Scientist: The target is DNA-deoxyinosine glycosylase from Pseudomonadota, possibly a single domain of it: MVVFVSGCGYFVTRRTEMIKSFAPVIDENTRILILGTMPGVASLLANEYYGHKQNAFWKIMSLCFNNGREWVDYAEKIRCLRAHGVGLWDNLKSCCRKGSLDSDIKSPEPNDIAGLLQKYPGVKKILFNGRKSYEFFKKYHAPLLEICETEIMPSTSPANATISREEKYRQWSRALGCCR

The starting minibinder is: MSRRELEDLDDRTEDYFGALMMDVLLEYLAAPDRGSPEAEADLYRRVDELQDAEEPAAEARRRAQ

Predicted starting complex, target first:
Amino acid sequence: MVVFVSGCGYFVTRRTEMIKSFAPVIDENTRILILGTMPGVASLLANEYYGHKQNAFWKIMSLCFNNGREWVDYAEKIRCLRAHGVGLWDNLKSCCRKGSLDSDIKSPEPNDIAGLLQKYPGVKKILFNGRKSYEFFKKYHAPLLEICETEIMPSTSPANATISREEKYRQWSRALGCCR
Amino acid sequence: MSRRELEDLDDRTEDYFGALMMDVLLEYLAAPDRGSPEAEADLYRRVDELQDAEEPAAEARRRAQ
Repeated sequence: MVVFVSGCGYFVTRRTEMIKSFAPVIDENTRILILGTMPGVASLLANEYYGHKQNAFWKIMSLCFNNGREWVDYAEKIRCLRAHGVGLWDNLKSCCRKGSLDSDIKSPEPNDIAGLLQKYPGVKKILFNGRKSYEFFKKYHAPLLEICETEIMPSTSPANATISREEKYRQWSRALGCCR
Repeated sequence: MSRRELEDLDDRTEDYFGALMMDVLLEYLAAPDRGSPEAEADLYRRVDELQDAEEPAAEARRRAQ
């Protein structure tokens, strides 16, 4: 059985449950690339980066770049990031996932991050959204650690209860250059 | 407990809810009425309930340490 989620990078075949990550948000103005591992089910169903309703990401971006105001729609979120030189991508292009018995990512296919950075040489810094993102990057793209400034950020996932939302904002805002 | 150990617990909580949401998606895809408005509403309702549960579960798991 093959099911396509239009343009969002998810589909299922009769033999595997293949998921595909989103296209990068990037252009000539991009200076900072925020890198996750792979979109979750909520993001895939929403067809939006960080689409889980409890994910702190867009609240943090609003506090940094939108004066704490609610976003009108997803297109406004993306325009705002582009205007501030911020890009988005994930480490993995695709992977297979088993259902209830094994939550591990299977058969990962990494994105060509080196190729992206060659095409967009204005990108000077990579922010990893969570340590897991860094660990995947180190595994597949270790040489790039020598040529880009990198920083591990506290995960915006709702599962991250290690630090408060306020402390997440302080760390993210400092890394993005929107200090208060 | 160390910051790294707390991050590992966060990762496990994320993985658990990710697997539950994937199961919900796979059940929808296997259903003979997939694509119907009723089946889609059920899919989004079940995913929404899991989204609501994830943050409180992380807090409860951490406090149990």

Colleague: Every structure and every effect on binding discussed here is a computer prediction, not a measurement.

Scientist: Does E54Q, in the binder's second helix, give the target a stronger partner than the starting design?

Colleague: No, a weaker one is predicted. Binder E54 hydrogen-bonds to target H52 and rests against P158. Glutamine, similar in shape but uncharged, keeps both contacts and also reaches A159. Elsewhere, binder Q51 gains a hydrogen bond to H52, while binder L25 leaves target Y10. These contacts don't clearly explain the drop. The starting sequence remains the working design.

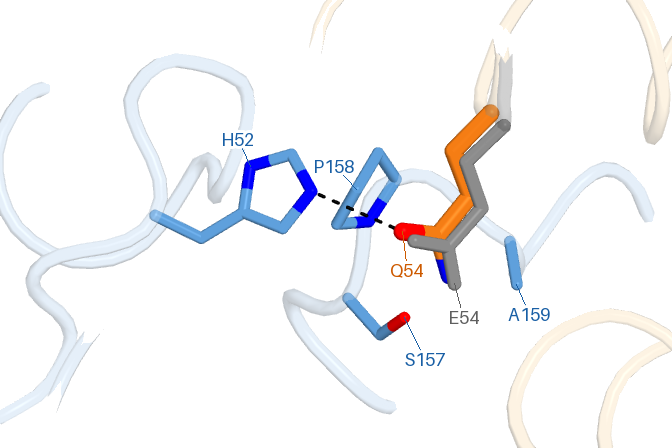
Binder edit E54Q beside target H52, S157, P158 and A159, with the old side chain gray, the new one orange and target residues blue. Here and below, any dashes link polar atoms that lie close in one sampled model; some don't hold up in repeat predictions, and the text doesn't count them.

Scientist: Would the A58V mutant, a turn further along that helix, bind less well than the working design?

Colleague: No, it is predicted to bind better. Alanine touches only target A159, whereas valine spans P158, A159 and A161. The larger nonpolar side chain probably covers this stretch of loop more fully. Binder L6 and Y44 also gain hydrogen bonds to target T162 and L45 respectively, though binder R62 loses one to A161. V58 joins the working design.

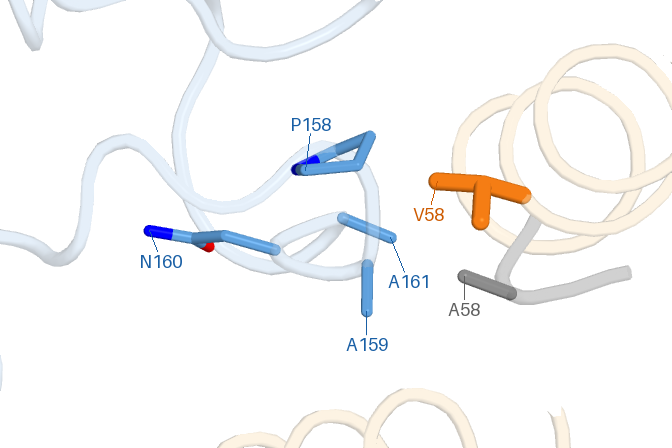
Binder edit A58V with target P158, A159, N160 and A161.

Scientist: How does predicted affinity change with E54K?

Colleague: It falls sharply. Where glutamate meets target H52 and P158, lysine has no contacts to trust, because the mutant cannot be placed reliably on the target. The edit reverses a charge in a region that includes target K53, so repulsion is a plausible cause. E54 stays.

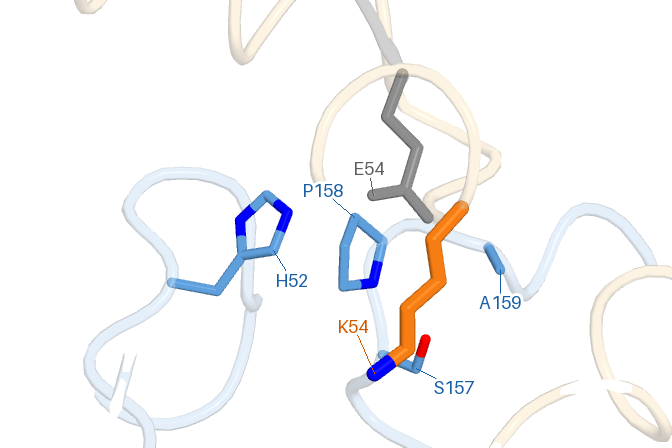
Binder edit E54K, laid onto the earlier design's pose, with target H52, S157, P158 and A159.

Scientist: Give me a call on G18E, in the first helix: keep, cut or indifferent?

Colleague: Keep; predicted binding improves greatly. Glycine makes no lasting contact with the target. Glutamate lies against target G40, hydrogen-bonds to the backbone of V41 and forms a salt bridge with R97. It seems to turn an unused position into an anchor, and replacing a flexible glycine may also steady the helix. The working design now carries E18 and V58.

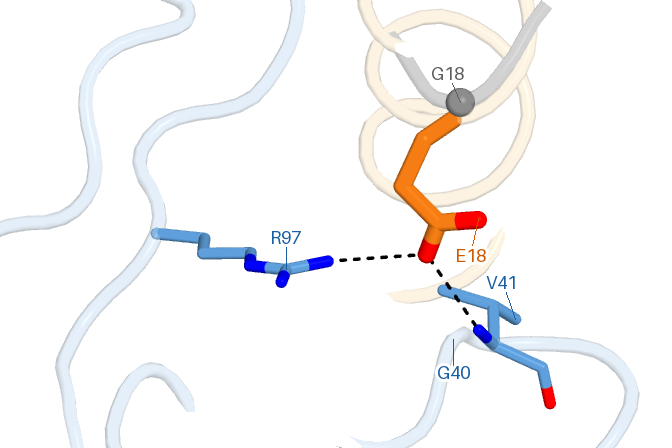
Binder edit G18E with target G40, V41 and R97.

Scientist: Does D15L, a turn earlier in the same helix, make a stronger partner?

Colleague: No, an equivalent one in the prediction. Aspartate forms a salt bridge with target K132, while leucine only grazes S103. Binder R4 and A19 also slip off target R131 and S100 respectively. The salt bridge appears dispensable, or else leucine's liking for helices offsets its loss. The working design keeps D15.

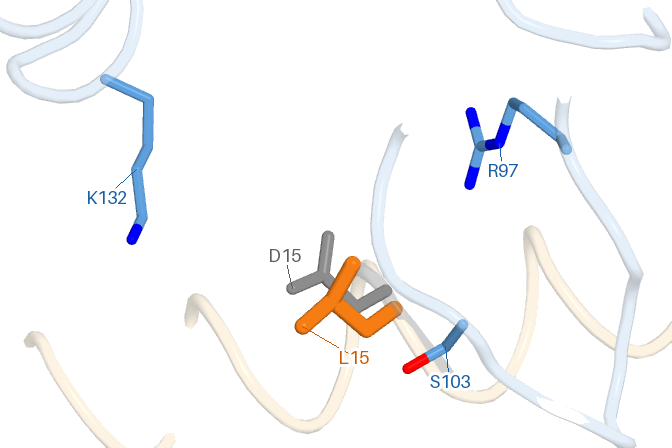
Binder edit D15L with target R97, S103 and K132.

Scientist: Would the neighboring E14D mutant bind less well?

Colleague: Yes, less well, as modelled. Glutamate brushes target K132, S157 and A159, and aspartate, one carbon shorter, holds no consistent contact. The binder shifts on the target, and its R3, R4 and L6 lose contacts with target R131 or T162. The charge is unchanged, so shorter reach or aspartate's poorer fit in helices may be responsible. E14 stays.

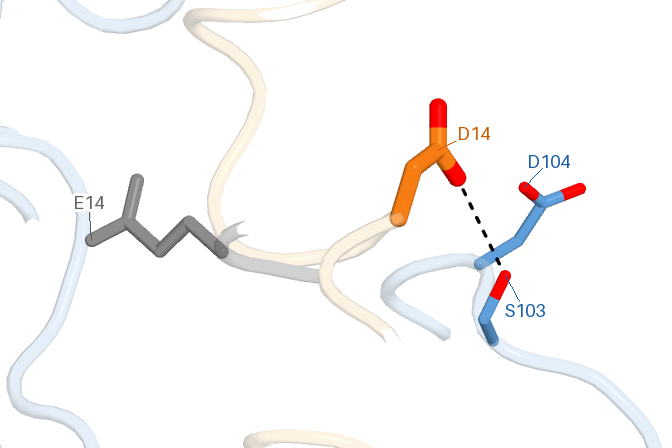
Binder edit E14D, with the old binder laid onto the new pose, near target S103 and D104.

Scientist: Describe what D48S, in the second helix, does to predicted affinity.

Colleague: It holds steady. Aspartate's salt bridge with target K53 becomes a hydrogen bond from serine to the same lysine. A neutral polar group seems sufficient, perhaps because binder D52 also offers K53 a negative charge. The edit isn't carried forward.

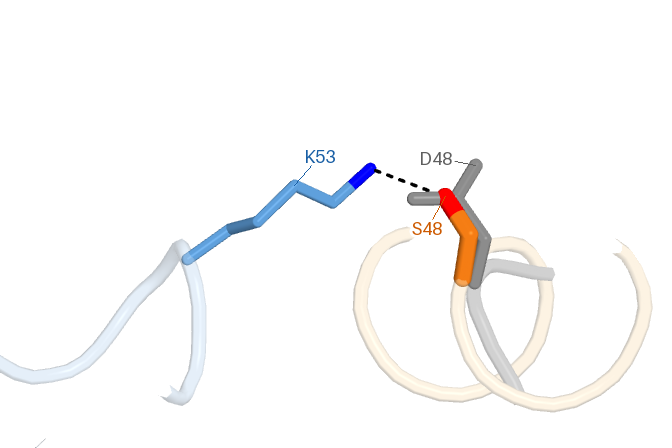
Binder edit D48S with target K53.

Scientist: What is your call on A19G, in the first helix?

Colleague: Indifferent; predicted binding is flat. Alanine sits against target G99 and S100, and glycine instead makes a backbone-to-backbone hydrogen bond with S100. Elsewhere, binder E59 gains a salt bridge with target R165, and binder L26 leaves K98. The gains may simply balance the lost methyl group and added flexibility. A19 stays.

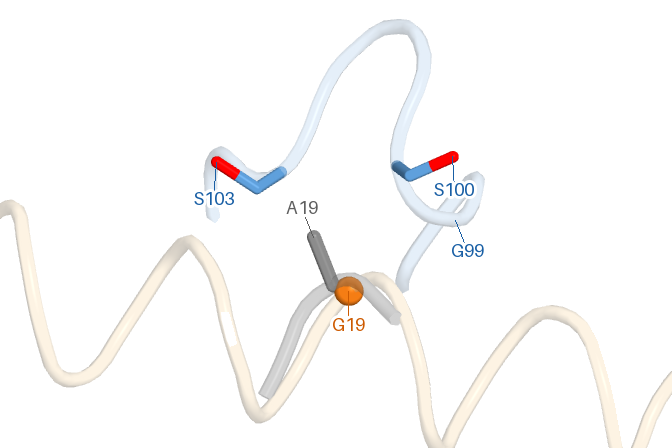
Binder edit A19G with target G99, S100 and S103.

Scientist: Could L50I, in the second helix, give the target a stronger partner?

Colleague: No, the two are predicted to be equivalent. Neither leucine nor isoleucine engages the target consistently, and only a few contacts elsewhere are exchanged. That fits a swap between similar nonpolar side chains outside the contact surface. The working design is unchanged.

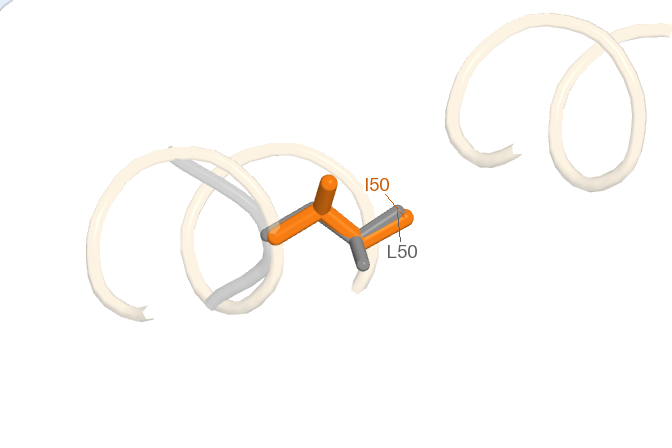
Binder edit L50I, with no target residue close enough to be drawn.

Scientist: Returning to position 15, would the D15G mutant bind less well?

Colleague: Yes, weaker binding is expected. Like leucine, glycine gives up the salt bridge with target K132 and only skims S103. Since leucine is tolerated, that loss alone is an unlikely explanation. Glycine may instead loosen the helix, which would fit binder A19 and M22 leaving target G99, and binder L6 losing its hydrogen bond to T162. D15 stays.

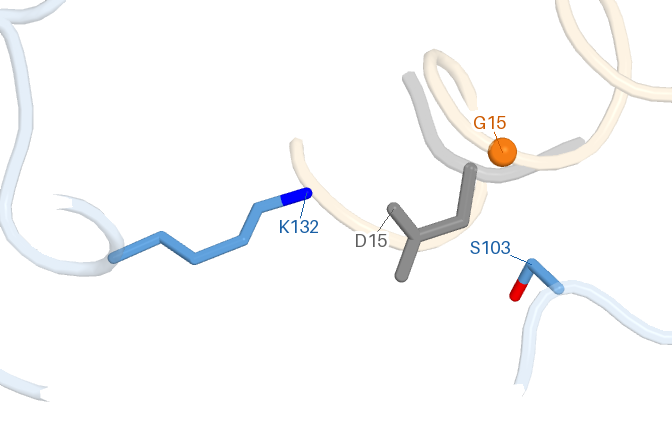
Binder edit D15G with target S103 and K132.

Scientist: What happens to predicted affinity with M22E, further along the first helix?

Colleague: It drops steeply. Methionine nestles against target V41, R97 and G99, whereas glutamate makes only glancing contact with those and S100. The binder shifts, and contacts near its start with target R131 and T162 are lost. Although the positive R97 is close, this spot seems to need a flexible nonpolar side chain more than an opposite charge. M22 stays.

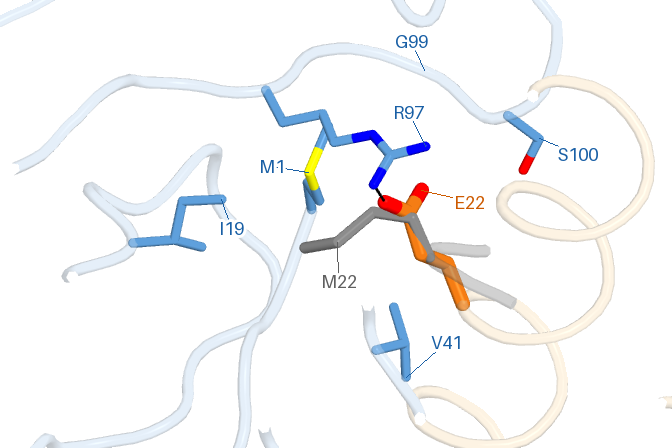
Binder edit M22E with target M1, I19, V41, R97, G99 and S100.

Scientist: Keep, cut or indifferent for L43K, in the second helix?

Colleague: Cut; predicted binding worsens a great deal. Binder L43 leans on target L45. Lysine still touches it and even adds a hydrogen bond to its backbone, but binder L25 loses target V41 and binder L6 loses T162. A charge on this nonpolar patch probably disturbs how the helices sit, costing more than the hydrogen bond returns.

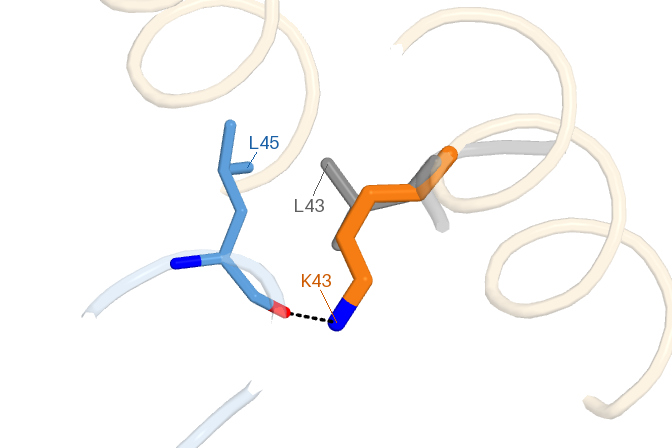
Binder edit L43K, with the old binder laid onto the new pose, beside target L45.

Scientist: With E18 and V58 in place, does E54Q make a stronger partner?

Colleague: No, this time the prediction is an equivalent one. Glutamine preserves glutamate's hydrogen bond to target H52 and its contact with P158. The negative charge therefore looks inessential here, perhaps because the improved interface can absorb its loss. The working design retains E54.

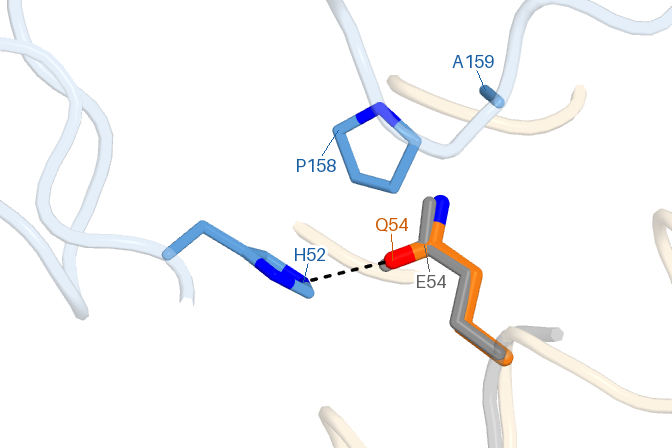
Binder edit E54Q with target H52, P158 and A159.

Scientist: And would the E54R mutant bind less well than the working design?

Colleague: Yes, far less well by prediction. Arginine also keeps the contacts with target H52 and P158, yet binder A19, M22 and D23 all lose touch with target G99. With glutamine tolerated in this design and lysine also faring badly, the likely problem is a long, positive side chain at this position. E54 stays.

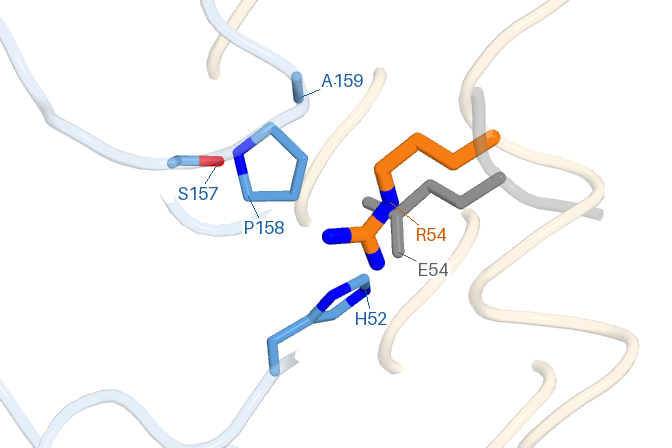
Binder edit E54R with target H52, S157, P158 and A159.

Scientist: Describe the change in predicted affinity from R34K, in the loop between the binder's helices.

Colleague: There is essentially none. Arginine only brushes target T16, lysine makes no persistent contact, and binder L29 also leaves T16. The swap conserves charge at what seems a peripheral position. It isn't adopted.

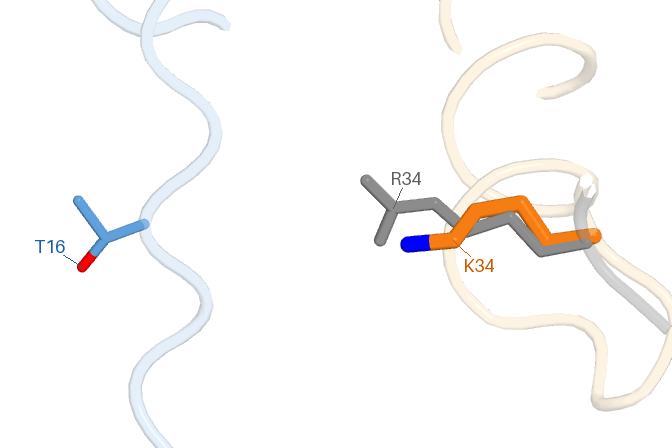
Binder edit R34K with target T16.

Scientist: Which design comes out best overall?

Colleague: The one carrying G18E and A58V. It is predicted to bind far better than the start, with a confidently modelled interface. Its sequence is: MSRRELEDLDDRTEDYFEALMMDVLLEYLAAPDRGSPEAEADLYRRVDELQDAEEPAVEARRRAQ

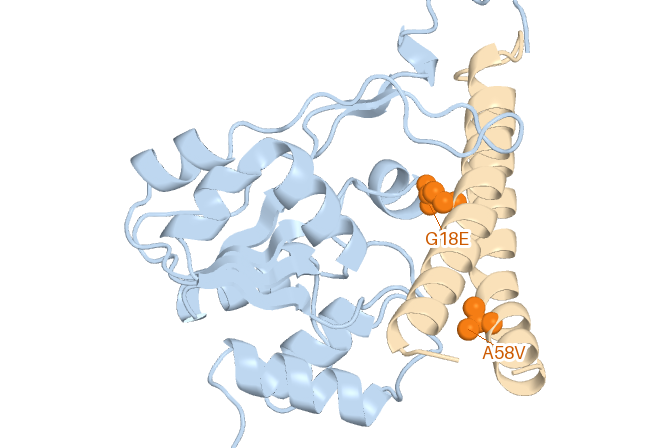
The whole final complex, with the target pale blue, the binder pale orange and the side chains that differ from the start as orange spheres.

Scientist: So what does this target want from a binder?

Colleague: The predictions favor glutamate at binder position 18, reaching target R97 and the V41 backbone, and valine at 58, against the target's P158 to A161 loop. They favor keeping nonpolar M22 and L43 against target V41 and L45 respectively. Binder 54 suits glutamate beside target H52, with glutamine tolerated in the improved design. The model also shows binder E7, D10 and D23 holding target R131, T162 and S100 respectively, though no edit tests them.

The salt bridges from binder 15 and 48 each look replaceable, and conservative swaps at 19, 34 and 50 change little. The predictions argue against lysine or arginine at 54, charge in place of M22 or L43, glycine at 15 and shortening E14 to aspartate.